Editing a nanobody against a thiamine-binding protein domain

The target, a thiamine-binding protein domain-containing protein from the Bacteroidota/Chlorobiota group: MDEKVISAEVSFIPIETNNYFEDVNEVLQIIKNAGIQYEINSFSTIVFGEKTKVFGLLRTIFDAMDVNSKFILVAKISNTCGCKIKN

The starting nanobody (VHH): EVQLAESGGGLVEPGGSLRLSCAASGRTYSIVRMGWGRQAPGKQRELVATIMSSGRTHYVDSVKGRFTISRDNAKNTVYLQMNSLKPEDTAVYYCNALFTDDDLYTFESWGQGTQVTVSS

Computed backbone of the complex, before any changes:
Amino acid sequence: MDEKVISAEVSFIPIETNNYFEDVNEVLQIIKNAGIQYEINSFSTIVFGEKTKVFGLLRTIFDAMDVNSKFILVAKISNTCGCKIKN
Amino acid sequence: EVQLAESGGGLVEPGGSLRLSCAASGRTYSIVRMGWGRQAPGKQRELVATIMSSGRTHYVDSVKGRFTISRDNAKNTVYLQMNSLKPEDTAVYYCNALFTDDDLYTFESWGQGTQVTVSS
Repeated sequence: MDEKVISAEVSFIPIETNNYFEDVNEVLQIIKNAGIQYEINSFSTIVFGEKTKVFGLLRTIFDAMDVNSKFILVAKISNTCGCKIKN
Repeated sequence: EVQLAESGGGLVEPGGSLRLSCAASGRTYSIVRMGWGRQAPGKQRELVATIMSSGRTHYVDSVKGRFTISRDNAKNTVYLQMNSLKPEDTAVYYCNALFTDDDLYTFESWGQGTQVTVSS
């Protein structure tokens, strides 16, 4: 299984809600529990992992939050930039 | 394969209580969310209570203060304590769960349903 490591910058933006920070914190917990590398900053979170896991995480965030909230999920996904250490 | 098994439904008078249980069996890797949905005749199924892996709960307005969702992580079991039942709570109640596997693929499962009838 030679999946290359990719990266995604993920922004979860709750809309029409009184629970903005609670919703963001729930998504952060999902990311933290995913078992892949992440870096949290003030506006977004960058995740690094095998392609299957990164796309799986995006789907997990969407499905987990879909039932009780409205949101925009934004992802910037890279397949080349710094994703592999060596060939 | 994951299976969800509900129990605890039945016939109860208005003002009464019931406690629903749902046990997850089969291979499960990580539970993201569990919950209870219900479907009354002629209506769409609605999720009425959910509990996230963090422990955060959500309820629809019609059941707030009357229903309590809880989870026993050691048994992979979720409960719905239903108090002060009303005729409008009559429905088939379904257990719901969202899981992930080692590759973070998401699986959603629904149980077979258990009938709750609130009638004098």

The site was mostly helical, running across target E22, D23, E26 and I30 to N33 and A34, and along T52 to M65, with loop residues such as V67 and N68 at its edge. The nanobody met the acidic patch and N68 with CDR2, the D63 to V67 stretch with CDR1, and the T52 to A64 stretch with CDR3. Numbering is sequential along each chain.

All structures and binding outcomes here were computed, not measured. Each mutant was built on the best design so far, called the baseline, and compared with it. Edits always refer to nanobody residues.

1. L104D made the modelled interaction far weaker. In CDR3, L104 had rested against target A34, K53, G56 and L57, with a backbone hydrogen bond to target T60. Aspartate held no lasting contact, and nanobody D103 and T106 came away from target T52 and D63, respectively. A carboxylate is costly to pull out of water, which probably made it a poor occupant of this spot.

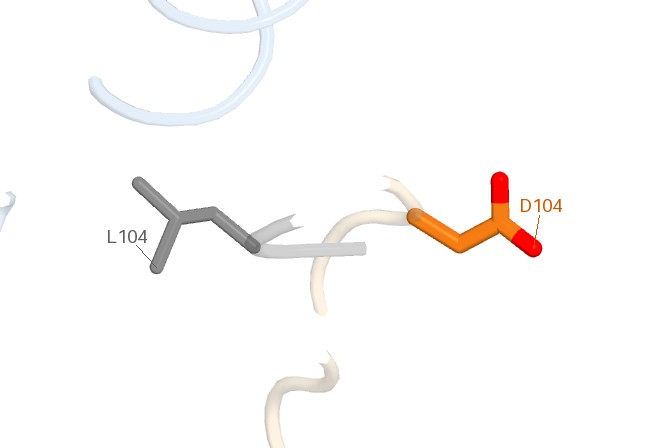
L104D with the old binder laid onto the new pose, in the close-up colours of gray for the old side chain, orange for the new and blue for any target residues drawn. Throughout, dashed lines are the polar contacts of just the one model drawn; only those that persist from model to model count as bonds in the text.

2. M52F left the modelled interaction about as strong as before. The CDR2 methionine had touched target E26, and the ring reached target A64 and M65 as well. Nanobody V32 and R33 also gained packing, but the hydrogen bonds from nanobody R56 to the target E22 backbone and from the L104 backbone to target T60 disappeared. Gains and losses may have cancelled, and the baseline stayed.

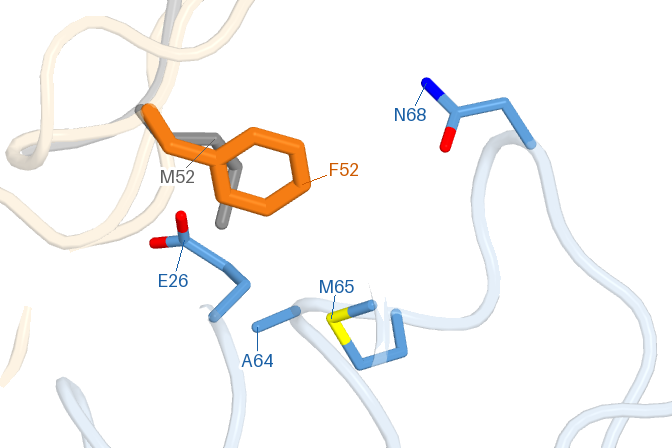
M52F beside target E26, A64, M65 and N68.

3. With L104V, the nanobody was less likely to bind, by the model. Valine kept none of leucine's contacts consistently, and nanobody D103 and T106 again lost packing. Being hydrophobic was evidently not enough. Valine is shorter and branches next to the backbone, so it probably could not reach between target A34 and G56.

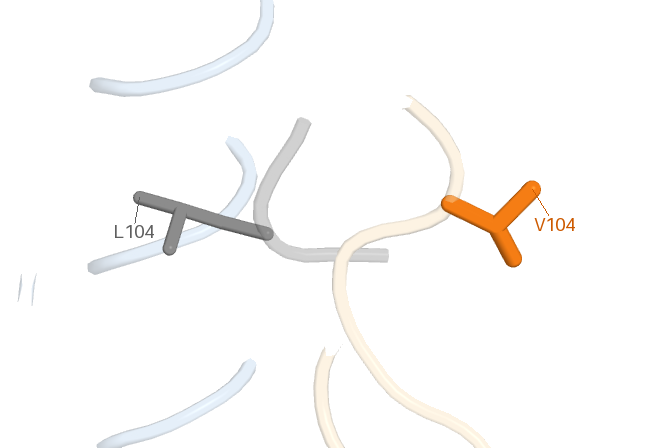
L104V, with the old binder laid onto the new pose.

4. R33S+L104V weakened the modelled interaction greatly. In CDR1, R33 had hydrogen-bonded to the backbone of target D63 and A64 and lain against target V67. The mutant had no reliable pose from which to read new contacts. It fared worse than L104V alone, suggesting that losing arginine's long reach added to the damage.

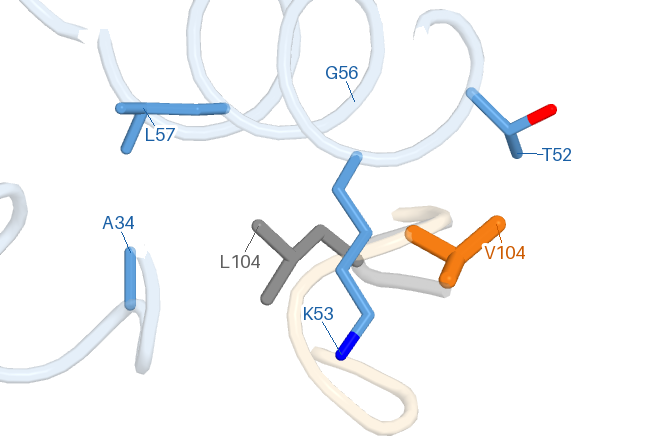
The L104V edit of R33S+L104V, with target A34, T52, K53, G56 and L57.

5. L104F lowered the predicted chance of binding. Phenylalanine still touched target A34, K53 and G56, but lacked leucine's contact with target L57 and the backbone bond to target T60. Nanobody V32 and M52 picked up target A64, while D103 left target T52. The large, flat ring may have been unable to settle as leucine did.

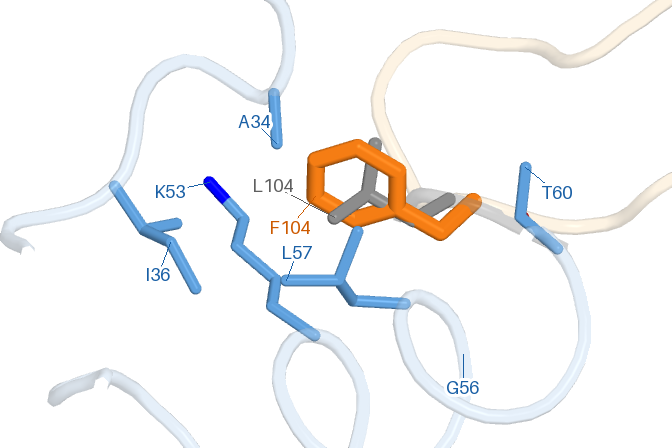
L104F among target A34, I36, K53, G56, L57 and T60.

6. For D103G, the modelled interaction got weaker. This CDR3 aspartate had leaned on target T52, whereas glycine only grazed target K53, G56 and L57. Nanobody D102 formed a salt bridge with target K53, but L104 lost target A34 and G56, and nanobody T100 lost target T60. Glycine's flexibility plausibly loosened the loop that positioned the leucine.

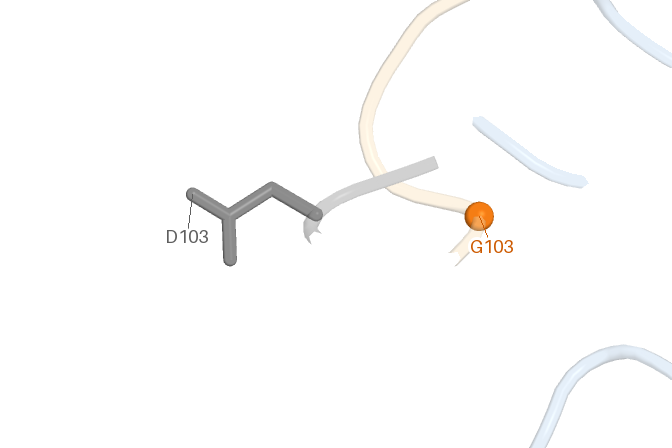
D103G, with the old binder laid onto the new pose.

7. T50V+L104V was far less likely to bind, by the model. In CDR2, T50 had hydrogen-bonded to target N68, and valine, similar in shape but without the hydroxyl, lay against target V67 instead. Nanobody V104 only brushed target G56. The drop exceeded that for L104V alone, so the threonine's hydrogen bond was probably useful.

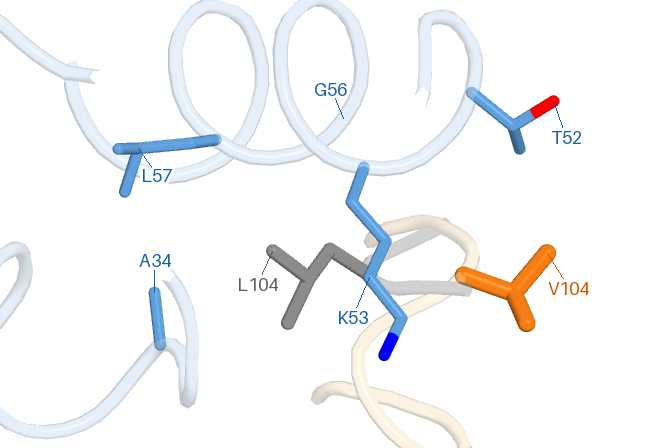
The L104V edit of T50V+L104V, with target A34, T52, K53, G56 and L57.

8. H58Y made no real difference to the modelled interaction. Tyrosine lay against target N68 just as the CDR2 histidine had. Nanobody M52 gained target A64, and T106 traded packing on target D63 for target R59. One ring apparently served as well as the other, and the baseline kept histidine.

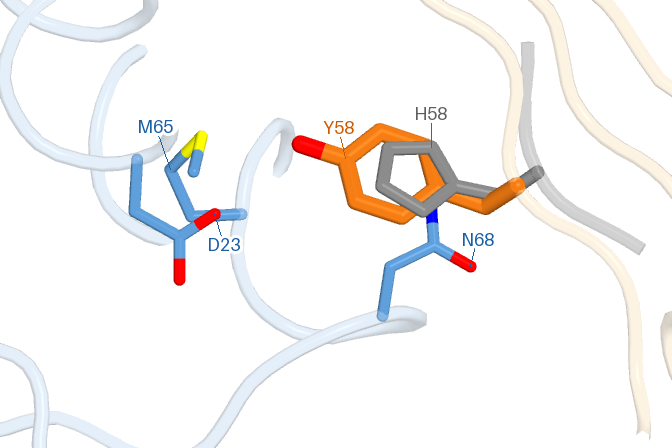
H58Y near target D23, M65 and N68.

9. After T106Y, predicted binding was much weaker. The CDR3 threonine had hydrogen-bonded to target T60 and touched target D63, and with tyrosine the model found no dependable arrangement of the complex. Tyrosine also has a hydroxyl, but carries it much farther out, so its ring may have been too bulky this close to the helix.

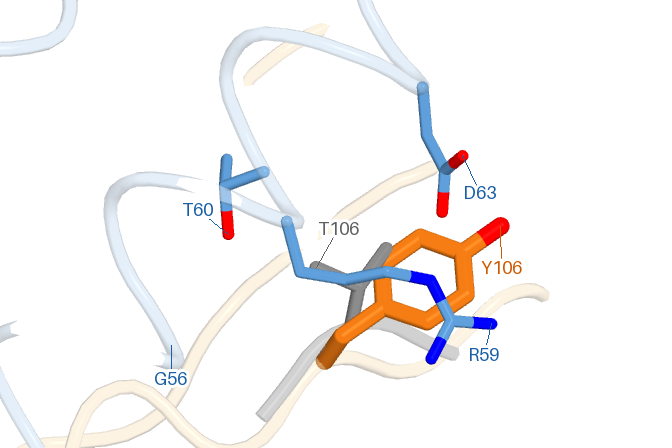
T106Y with target G56, R59, T60 and D63.

10. L104N was about as likely to bind as the baseline, by the model. Asparagine kept the packing on target A34 and G56 and the backbone bond to target T60, and added hydrogen bonds to the backbone of target A34 and K53. It has roughly leucine's outline and, unlike aspartate, no charge. That suggested the spot selected for shape and neutrality, with polar bonds able to replace some packing. Leucine stayed in the baseline.

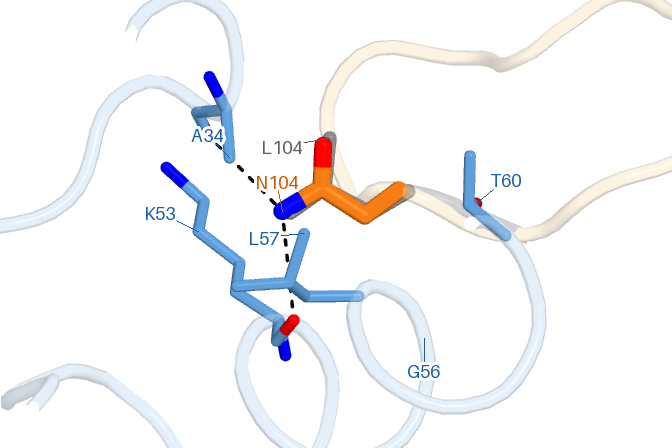
L104N among target A34, K53, G56, L57 and T60.

11. H58T gave a weaker modelled interaction. Threonine still touched target N68, but the hydrogen bond from nanobody T50 to that residue was lost. Since histidine and tyrosine both preserved that bond, a ring at nanobody position 58 may have helped hold target N68 in place.

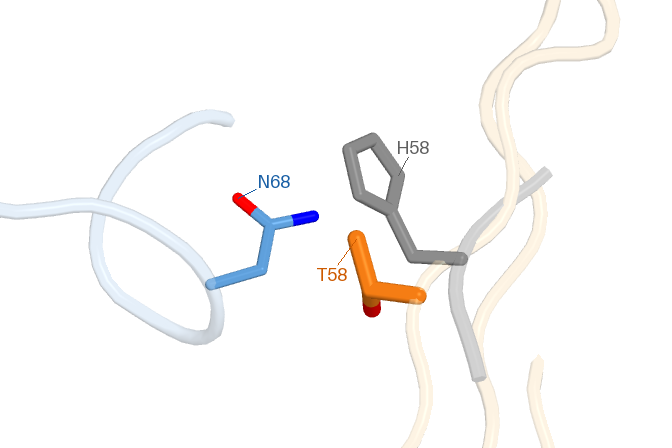
H58T next to target N68.

12. L98H made binding far less likely, by the model. This CDR3 leucine had sat against target D63 and A64, and the histidine mutant could not be placed with confidence. A rigid, polar ring probably suited that close packing poorly, though there were no trustworthy new contacts to confirm it.

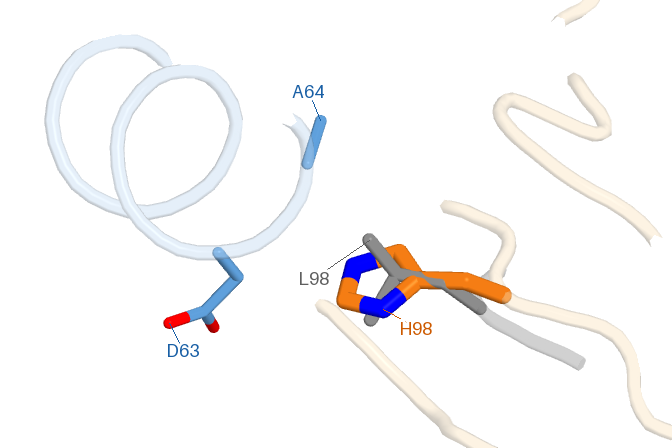
L98H with target D63 and A64.

13. The modelled interaction weakened with R56Y. In CDR2, R56 had formed salt bridges with target E22 and D23 and a hydrogen bond to the E22 backbone. Tyrosine kept the packing on target E22 and hydrogen-bonded to target D23, but a neutral side chain cannot make salt bridges. The acidic patch seemed to favor a positive charge here.

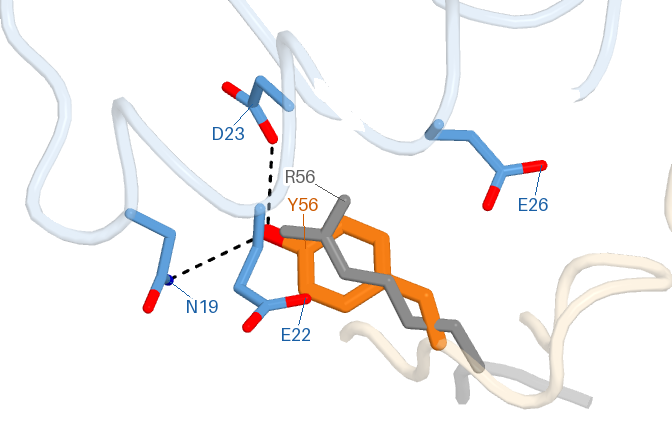
R56Y facing target N19, E22, D23 and E26.

14. R33F+L104R was less likely to bind, by the model. Nanobody F33 still touched target V67 but could not make arginine's bonds to the target backbone. Nanobody R104 lay against target T52, away from leucine's seat, and L98, T100 and D103 each lost packing. Both edits removed contacts, and neither was tested alone, so their shares of the loss were unclear.

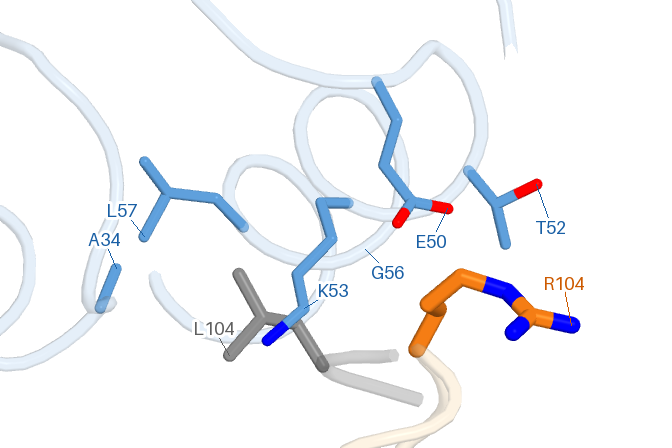
The L104R edit of R33F+L104R, with target A34, E50, T52, K53, G56 and L57.

15. M52Y made the modelled interaction stronger. Tyrosine kept methionine's packing on target E26 and added a hydrogen bond to target N68. Nanobody R33 gained packing on target A64, although R56 lost its bond to the target E22 backbone and D103 left target T52. Phenylalanine had given no gain here, which pointed to the hydroxyl as the useful addition. This mutant became the baseline.

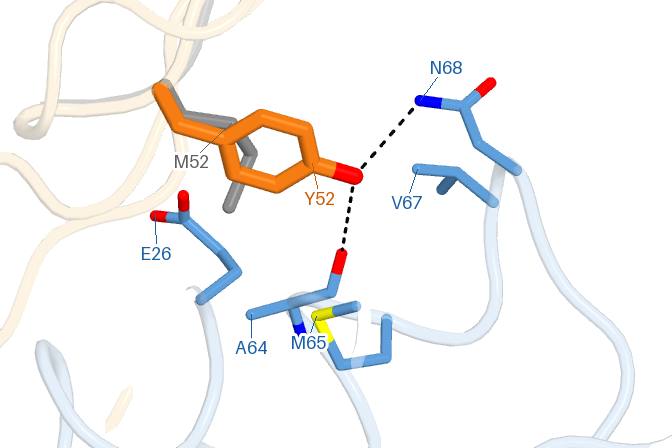
M52Y with target E26, A64, M65, V67 and N68.

16. T50N+L104I reduced the predicted likelihood of binding. Nanobody N50 still hydrogen-bonded to target N68, I104 touched the same target residues as leucine, and Y52 even gained target A64 and M65. The contacts did not explain the decline, and it could not be assigned to either edit.

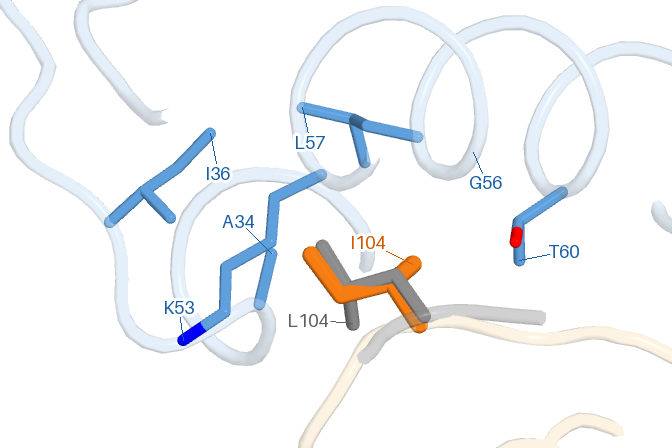
The L104I edit of T50N+L104I, among target A34, I36, K53, G56, L57 and T60.

17. With Y52E, the modelled interaction became far weaker. Glutamate still touched target E26, now putting two negative charges close together, and tyrosine's hydrogen bond to target N68 was gone. A few contacts appeared elsewhere, while nanobody V32 and R33 lost packing. Repulsion was the likely cause, since all the neutral residues tried here had fared better.

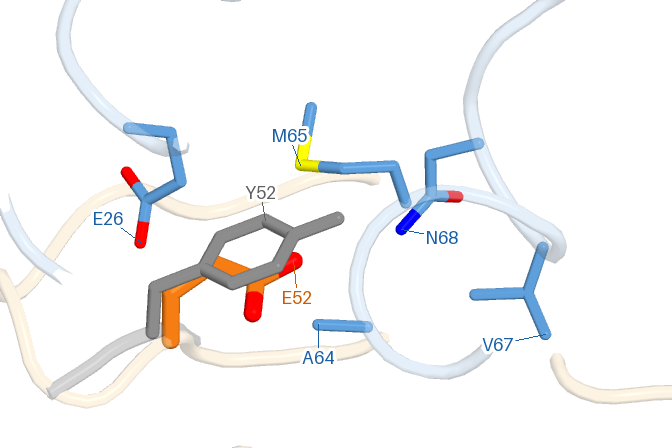
Y52E with target E26, A64, M65, V67 and N68.

18. T100Y was more likely to bind, by the model. The CDR3 threonine had touched only target T60. Tyrosine kept that contact and hydrogen-bonded to the backbone of target N33, probably thanks to its longer reach. Nanobody Y52 also settled onto target A64 and M65, and R56 regained its bond to the target E22 backbone, though V32 left target T60. The baseline now carried M52Y+T100Y.

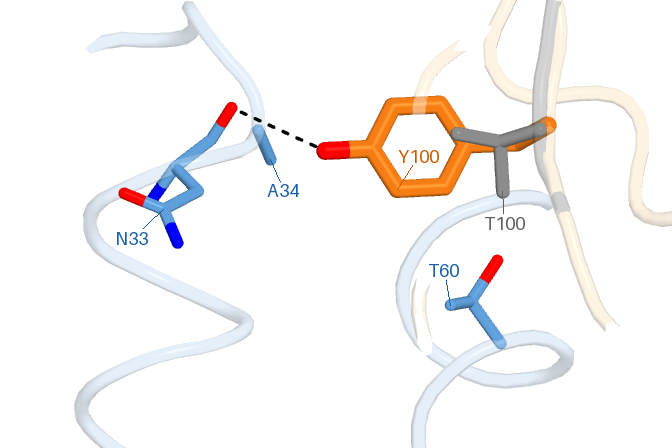
T100Y with target N33, A34 and T60.

19. D103N+Y105N strengthened the modelled interaction. Nanobody position 103 only skimmed target T52 and K53 before and after, and position 105 went from packing on target T52 to scarcely touching it. No new contact accounted for the gain. These CDR3 edits may have altered the loop's conformation or charge favorably, but neither was tested alone. Both were carried forward.

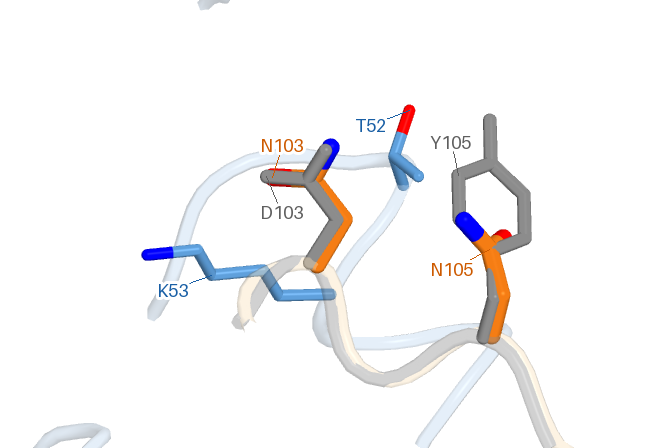
D103N+Y105N near target T52 and K53.

The best design overall was M52Y+T100Y+D103N+Y105N. By the model it was far more likely to bind than the start, and its interface was predicted with confidence.

Its sequence: EVQLAESGGGLVEPGGSLRLSCAASGRTYSIVRMGWGRQAPGKQRELVATIYSSGRTHYVDSVKGRFTISRDNAKNTVYLQMNSLKPEDTAVYYCNALFYDDNLNTFESWGQGTQVTVSS

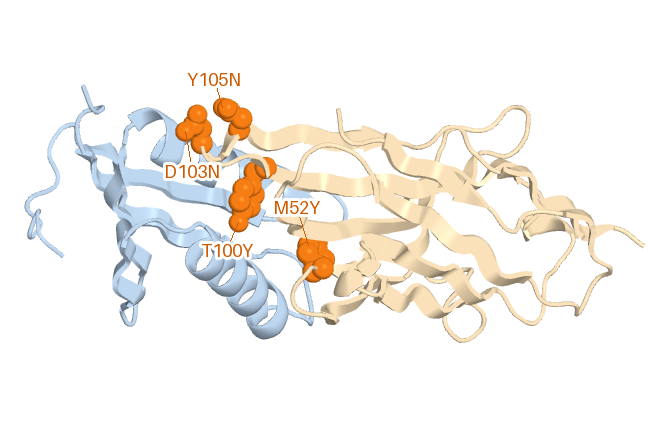
The final complex, with the target pale blue, the nanobody pale orange and the side chains that differ from the start as orange spheres.

For this target, the predictions favored a CDR2 with arginine at 56 facing target E22 and D23, and tyrosine at 52 lying across target E26, A64 and M65 with a hydrogen bond to target N68. They also favored threonine at nanobody 50 and a ring at 58, both meeting target N68. Nanobody S54, bonded to target E26, and framework L47, against target V67, were never varied. In CDR1, arginine at 33 reached the backbone of target D63 and A64, though it was only ever replaced alongside another edit.

In CDR3, the predictions favored leucine at 98 against target D63 and A64, tyrosine at 100 reaching the target N33 backbone, and a small hydroxyl side chain at 106 for target T60. Nanobody position 104, between target A34 and the K53 to L57 stretch, did best with an uncharged, leucine-shaped residue, either leucine or asparagine. Asparagines at 103 and 105 were favored as a pair, despite little contact.

The predictions argued against acidic residues at nanobody 52 or 104, valine or phenylalanine at 104, glycine at 103, histidine at 98, tyrosine at 56 or 106, and threonine at 58. The gains that the contacts could explain came from keeping existing packing while extending a hydroxyl to a new partner on the target.